# Substitutions in a nanobody against a PadR family regulator

The target was a PadR family transcriptional regulator from Actinotalea.

Target sequence: MGLADTSESLQRALLPVATLRLVAHAPQHGYALIAALRAAGFTKAQGGTLYPLLRAMEEDGLVASRWEVPATGPARKVFEATSRGLARSAADEDTIEESLRTVRRLGAPGGSTT

Starting nanobody, with both chains numbered sequentially rather than by an antibody scheme: EVQLLESGGGLVQPGGSLRLSCAASGRLSDLFLVAWFRQAPGKERELVSEIWRDGETDYADSVKGRFTISRDNSKNTLYLQMNSLKPEDTAVYYCNAILIRRYVGYDYWGQGTLVTVSS

This is the structural model for those sequences.
């Protein structure tokens, strides 16, 4: 039995953190967020995964949305991070760093665990 | 800035074909994502087809097997070949492009071109 591709599995697991970080970077509508995520290397970002994620983040108070009518193009729902979302984004980064440190400690050459 | 201009719309019988074109003022190859959307009277604008900078394409289920998106970077032109047209394909078709700068997507829209499939 083969394992799932680590890169793909990791991108899927990190997609919520990446999405929140992009919304914290600048307010954007969903289609623009999908494009930005793909451009950054999240090649499996798509509406079927991203829109339910954004809805869940809004329910949890991490992002807020508003309708905007631009000068050109259709009305669009724009997402932006809340204060709680900014705090969560920072906490998520800390969690990722600690997880990486844990993986690196396992089986480290010359192990100085003593 | 990117300017987009659609052409090729018109009146066509059911089962017929049309080819839409979208001329871009900037380099098409610099756009991360280009797409066709459509809006029928009284309906929301919907994605029809998209093509990413790496050449990956996707289609709405309602047009799969009938529509083909393509681009010609040498002519800075995006195309939509529409075959086996149905009355429900009647809509204004819009060209859309996304430029990515500093992790932000900036979208650009054309004025639209009307496709009418007579019943």
């Amino acid at each position: 039995m083969g394992l799932a591709d680590t890169s793909e599995s990791l991108q899927r697991a990190l997609l919520p953190v990446a999405t929140l970080r992009l919304v914290a970077h600048a307010p954007q509508h969903g289609y623009a967020l999908i494009a930005a995520l793909r451009a950054a290397g999240f090649t499996k970002a798509q509406g079927g995964t991203l829109y339910p994620l954004l809805r869940a983040m809004e329910e949890d108070g991490l992002v807020a949305s508003r309708w905007e009518v631009p000068a050109t193009g259709p009305a669009r729902k724009v997402f932006e991070a809340t204060s709680r979302g900014l705090a969560r984004s920072a906490a998520d980064e800390d969690t990722i760093e600690e997880s990486l440190r844990t993986v690196r400690r396992l089986g480290a050459p010359g192990g100085s665990t003593t | 800035e990117v300017q987009l201009l659609e052409s090729g719309g018109g009146l066509v019988q059911p089962g017929g074909s049309l080819r839409l074109s979208c001329a871009a003022s900037g380099r098409l190859s610099d756009l991360f994502l280009v797409a066709w959307f459509r809006q029928a009277p009284g309906k929301e604008r919907e994605l029809v087809s998209e093509i990413w900078r790496d050449g990956e394409t996707d289609y709405a289920d309602s047009v799969k097997g009938r529509f083909t998106i393509s681009r010609d970077n040498s002519k800075n032109t995006l195309y939509l070949q529409m075959n086996s047209l149905k009355p429900e394909d009647t809509a204004v078709y819009y060209c859309n492009a996304i430029l990515i700068r500093r992790y932000v997507g900036y979208d650009y829209w054309g004025q639209g071109t009307l496709v009418t499939v007579s019943s």

Every structure and every change in binding described here was a computed prediction, and none was measured.

## L to G at position 33 and D to P at position 107

Let us begin with L to G at position 33 in CDR1, combined with D to P at position 107 in CDR3. Together they were predicted to weaken binding greatly.

In the starting nanobody, L33 lay against the target's Y31, while D107 made a hydrogen bond to the target's H29 and a salt bridge to its R76. The mutant could not be placed reliably on the target. Glycine offers no side chain to cover a ring, and proline has no charge and constrains the backbone, so either could have been responsible. The starting design remained the parent sequence, the one to build on and compare against.

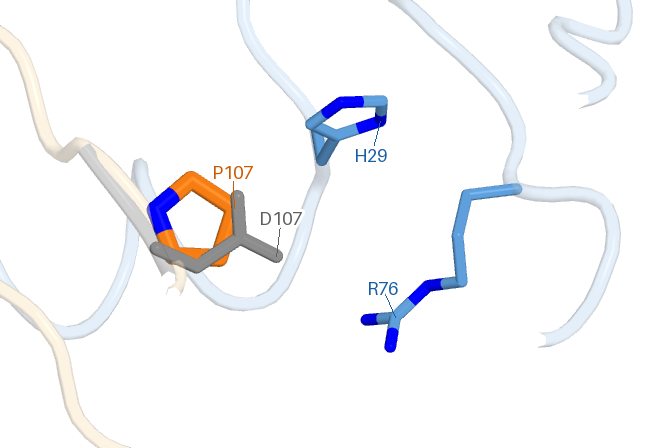
D to P at position 107 near target H29 and R76, with the old side chain in gray, the new one in orange and target residues in blue. Throughout, dashed lines are the polar contacts of just the one model drawn; the text counts only contacts that most of the models share.

## Y to F at position 103

With Y to F at position 103, in CDR3, predicted binding was essentially unchanged.

The tyrosine had rested against the target's L22, with its backbone hydrogen-bonded to the target's Q28. Phenylalanine kept both interactions and also reached the target's A40. We can infer that the hydroxyl contributed little. With no clear gain, the parent sequence kept its tyrosine.

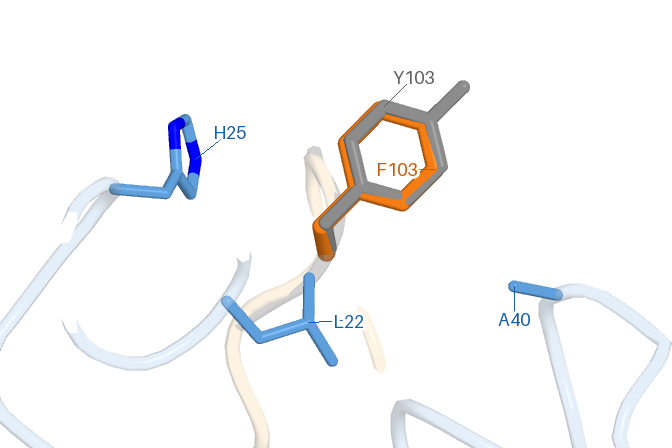
Y to F at position 103, with target L22, H25 and A40.

## V to R at position 104

One residue along, V to R at position 104 was predicted to impair binding severely.

Valine had sat against the target's Q28. Arginine instead touched the target's A26 and hydrogen-bonded to the backbone of its P27. New contacts appeared elsewhere too, with the nanobody's R45, Y94 and D107 meeting the target's A75, G73 and H29, respectively. But notice what disappeared: the backbone hydrogen bond from the nanobody's Y103 to the target's Q28. The long, charged side chain may have pulled CDR3 out of register, and the substitution was dropped.

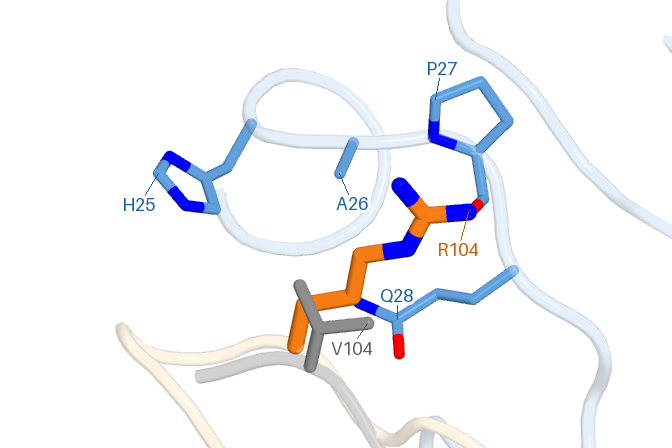
V to R at position 104, with target H25, A26, P27 and Q28.

## I to Q at position 98

For I to Q at position 98, near the beginning of CDR3, predicted affinity decreased sharply.

Isoleucine had fitted against the target's Y31 and A35, an aromatic ring and a methyl group on a helix. The glutamine mutant gave no dependable model of the complex. An amide is costly to bury without hydrogen-bonding partners, so it probably suited this nonpolar patch poorly. Isoleucine stayed.

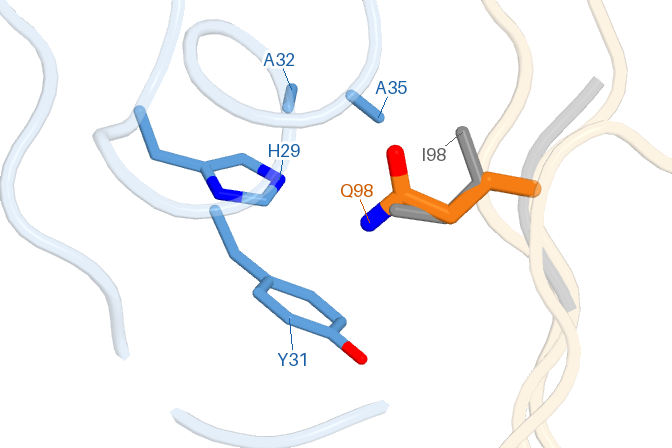
I to Q at position 98, overlaid on the parent sequence's pose, with target H29, Y31, A32 and A35.

## V to S at position 104 and G to N at position 105

The next mutant paired V to S at position 104 with G to N at position 105, and predicted binding was greatly reduced.

Both CDR3 residues had engaged the target's Q28, V104 through its side chain and G105 through a backbone hydrogen bond. After the substitutions, the binding mode was uncertain. Serine offers less nonpolar surface than valine, and asparagine adds bulk where the loop ran close to the target. We cannot separate those effects, and neither substitution was retained.

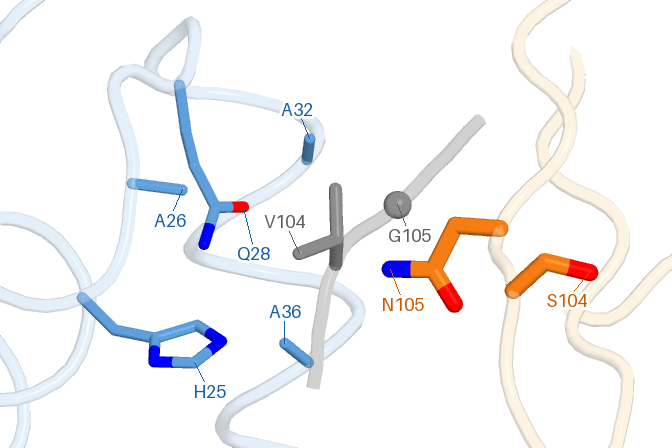
V to S at position 104 and G to N at position 105, with target H25, A26, Q28, A32 and A36.

## R to N at position 102

R to N at position 102, also in CDR3, was predicted to strengthen binding.

Arginine had made a backbone hydrogen bond to the target's H25, and asparagine made the same one, so the contacts did not explain the gain. Perhaps a shorter, neutral side chain suited the loop better than a flexible cation with no salt bridge to the target. This mutant became the parent sequence.

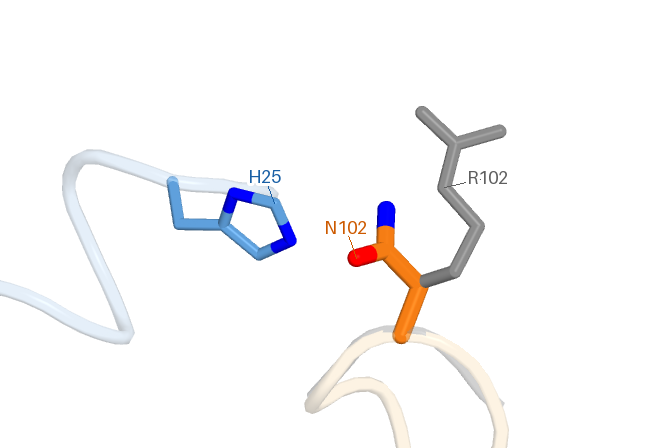
R to N at position 102, with target H25.

## D to N at position 107

On that background, D to N at position 107 was predicted to weaken binding drastically.

Aspartate had formed a salt bridge with R76, on a strand of the target, and with asparagine no trustworthy pose emerged. This comparison was instructive because the two residues are nearly the same size and shape. The negative charge was therefore the likely requirement, and D107 was kept.

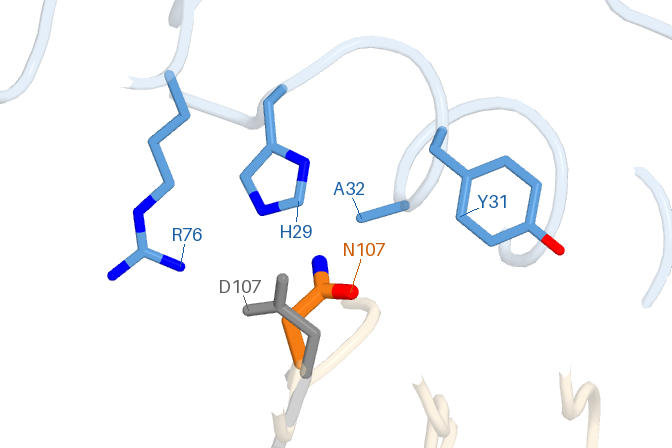
D to N at position 107, with target H29, Y31, A32 and R76.

## F to L at position 32

Back in CDR1, predicted affinity decreased steeply with F to L at position 32.

Phenylalanine had spanned the target's A35, R38 and A39, whereas leucine reached only the alanines. In CDR3, I100 also lost touch with the target's A39, and Y103 with the target's A40, which it had reached in this parent sequence. Leucine's shape may have disturbed how the two loops sat together on the helix, although the contacts alone could not say which loss mattered, if any. The substitution was set aside.

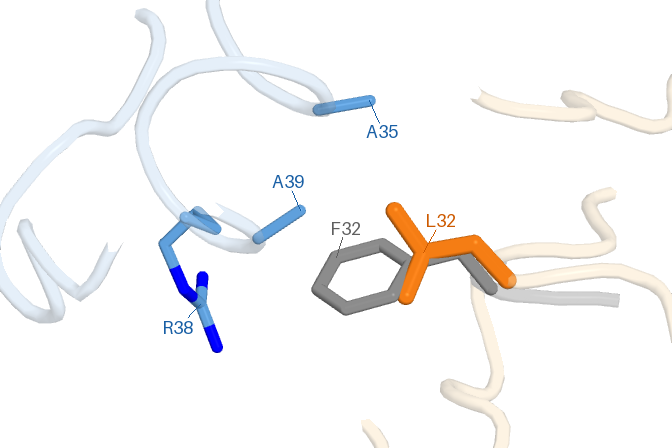
F to L at position 32, with target A35, R38 and A39.

## I to F at position 98

I to F at position 98 was predicted to impair binding heavily.

The original isoleucine had nestled against the target's Y31 and A35, but the phenylalanine mutant found no convincing placement. Since glutamine had also fared badly, this site seemed to demand the right shape as well as nonpolar character. A rigid ring was probably too bulky, and the parent sequence stood.

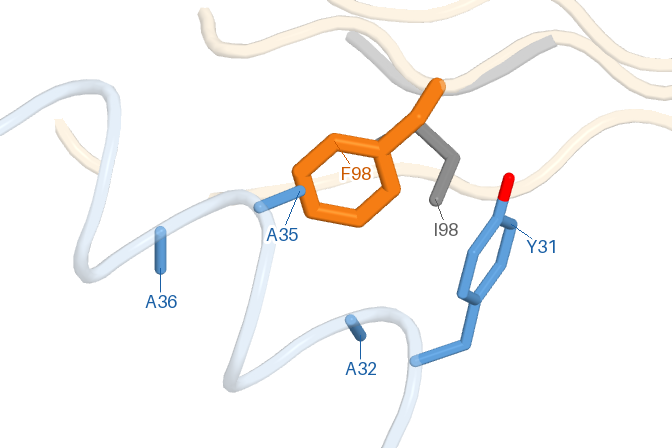
I to F at position 98, overlaid on the parent sequence's pose, with target Y31, A32, A35 and A36.

## Y to T at position 103

When we came to Y to T at position 103, predicted binding was reduced by a wide margin.

Tyrosine had contacted the target's L22 and A40 and made the backbone hydrogen bond to its Q28. Threonine only grazed the target's L22, H25, Q28 and A36, and an added contact between the nanobody's D107 and the target's H29 did not compensate. Recall that phenylalanine had been tolerated. A large ring apparently filled this space and helped seat the backbone, so Y103 remained.

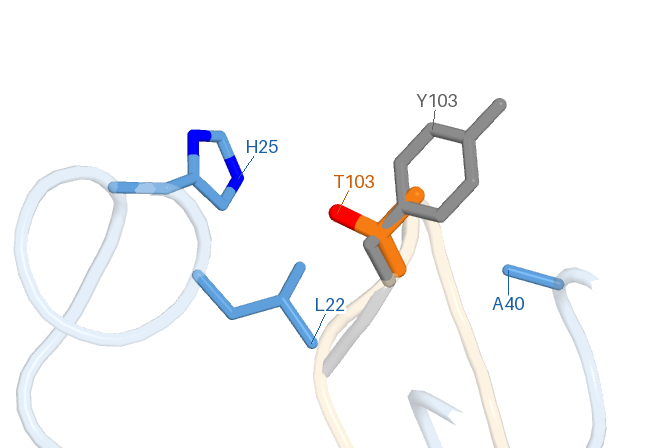
Y to T at position 103, with target L22, H25 and A40.

## F to I at position 32 and I to V at position 100

F to I at position 32 in CDR1 arrived with I to V at position 100 in CDR3, and the pair was predicted to improve binding.

I32 touched the target's A35 and A39 but gave up phenylalanine's contact with its R38. V100 retained isoleucine's contacts with the target's A35, A36 and A39, and the nanobody's W52 regained a contact with the target's I34.

Leucine at position 32 had lost R38 too, so that contact was evidently dispensable. Compact, beta-branched side chains may have let the loops settle better against the alanine-rich helix, but this mutant alone could not assign credit. Both substitutions entered the parent sequence.

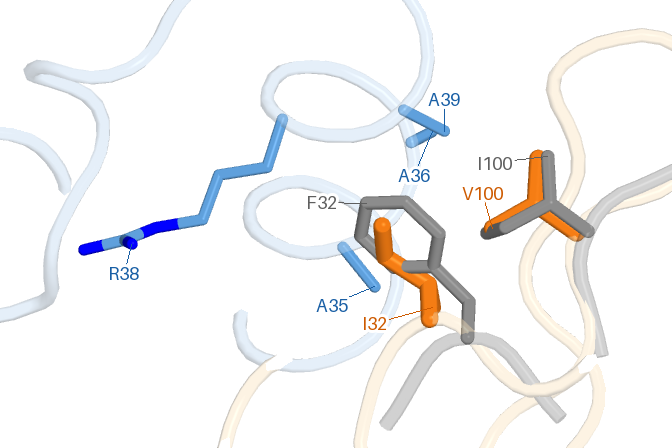
F to I at position 32 and I to V at position 100, with target A35, A36, R38 and A39.

## I to N at position 98

I to N at position 98 brought a large decrease in predicted affinity.

Once again, isoleucine's contacts with the target's Y31 and A35 gave way to a complex that could not be modelled reliably. Asparagine is shorter than glutamine, so simply shortening the amide was no remedy. All three replacements pointed to a snug, nonpolar site, and I98 was retained.

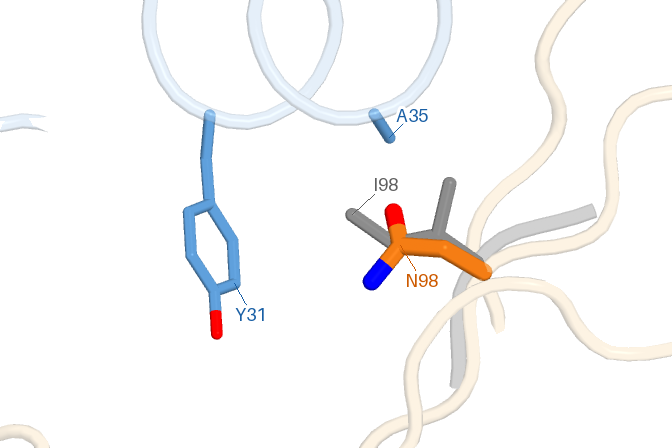
I to N at position 98, overlaid on the parent sequence's pose, with target Y31 and A35.

## G to I at position 105 and D to T at position 107

Combining G to I at position 105 with D to T at position 107 was predicted to weaken binding severely.

G105 had hydrogen-bonded through its backbone to the target's Q28, and D107 had engaged the target's H29 and R76. The mutant's position on the target was unresolved. Losing the charge might have been enough, judging by asparagine at position 107, but isoleucine could also have crowded the loop. Neither was carried forward.

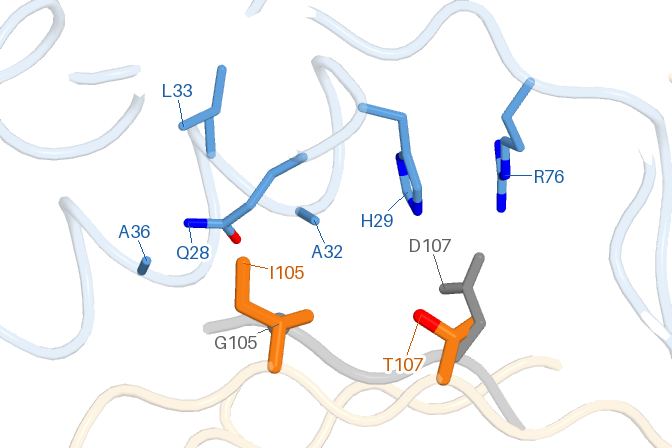
G to I at position 105 and D to T at position 107, overlaid on the parent sequence's pose, with target Q28, H29, A32, L33, A36 and R76.

## L to V at position 33

With L to V at position 33, in CDR1, predicted binding was improved.

Valine touched the target's Y31 just as leucine had, and now W52, in the nanobody's CDR2, reached that ring too. A plausible reading is that the shorter side chain made room for tryptophan while keeping a nonpolar contact that glycine could not supply. V33 joined the parent sequence.

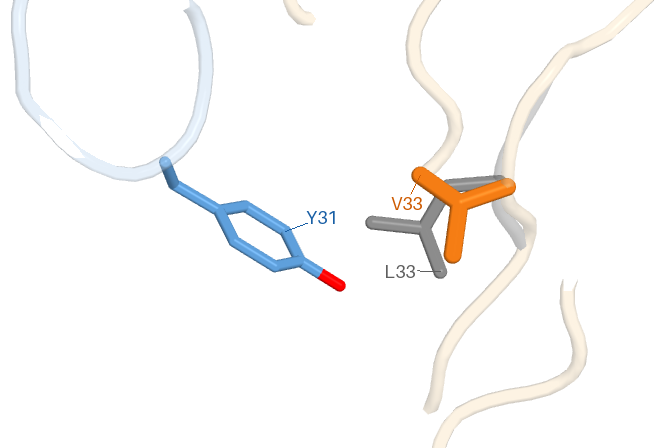
L to V at position 33, with target Y31.

## G to S at position 105

G to S at position 105 was predicted to impair binding.

Serine preserved glycine's backbone hydrogen bond to the target's Q28, and it both touched the target's A32 and hydrogen-bonded to that residue's backbone. Yet the nanobody's V33 and W52 lost the target's Y31, and its V104 lost the target's Q28. Even a small side chain here seemed to shift the nanobody, buying local contacts at the expense of others. Glycine stayed.

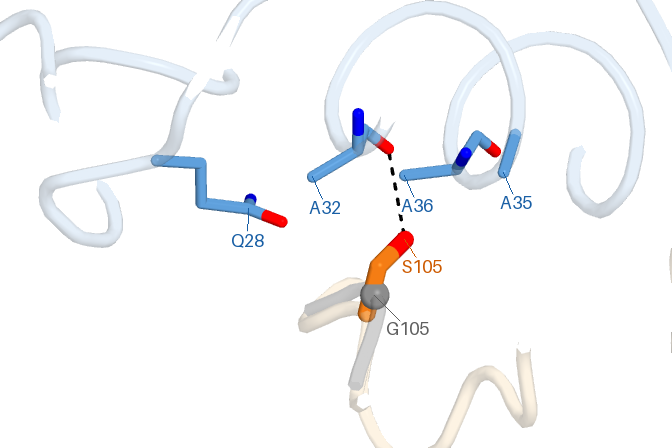
G to S at position 105, with target Q28, A32, A35 and A36.

## I to F at position 32

Predicted affinity decreased with I to F at position 32, which restored the original residue.

Phenylalanine kept isoleucine's contacts with the target's A35 and A39 and recovered its R38, while the nanobody's Y103 again reached the target's A40. Those added contacts did not explain the decline. The reversal did isolate position 32, however: on this background isoleucine was favored in its own right, and it was kept. The separate contribution of V100 remained unknown.

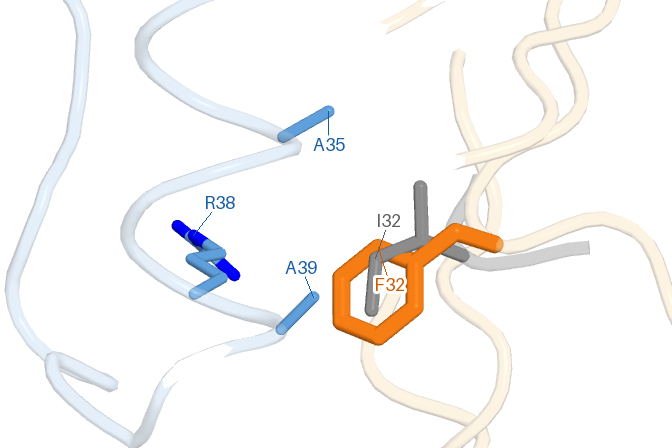
I to F at position 32, with target A35, R38 and A39.

## The final design

The best design carried F to I at position 32, L to V at position 33, I to V at position 100 and R to N at position 102. It was predicted to strengthen binding greatly relative to the start, and its interface was modelled with confidence.

Final sequence: EVQLLESGGGLVQPGGSLRLSCAASGRLSDLIVVAWFRQAPGKERELVSEIWRDGETDYADSVKGRFTISRDNSKNTLYLQMNSLKPEDTAVYYCNAILVRNYVGYDYWGQGTLVTVSS

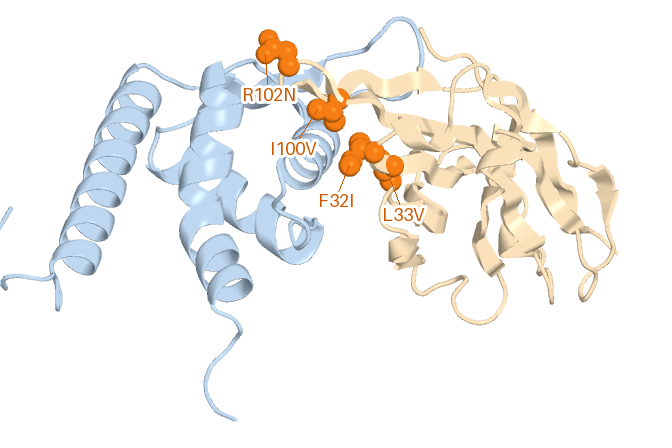
The whole final complex, with the target in pale blue, the nanobody in pale orange and the side chains that differ from the start as orange spheres.

## What this target wanted from a binder

Across the target's helical face, from Y31 to A39, the predictions favored compact, branched, nonpolar side chains: the nanobody's I32, V33 and I98, with V100 fitting alongside. The nanobody's F37, E50 and W52 also met the target's Y31, its D54 and E56 formed salt bridges with the target's R38, and its R45 and W109 lay against the target's G73 and P74, although none of those positions was varied.

Along CDR3, the predictions favored a backbone held close to the target's H25 and Q28, with asparagine over arginine at position 102, an aromatic ring at 103, valine at 104 and glycine at 105. They also favored a negative charge at 107, facing the target's R76.

They argued against amides or a ring at nanobody position 98, leucine at 32, a small residue at 103, arginine at 104, a side chain at 105 and a neutral residue at 107. Extra contacts alone were a poor guide, since several mutants gained them while predicted binding was reduced.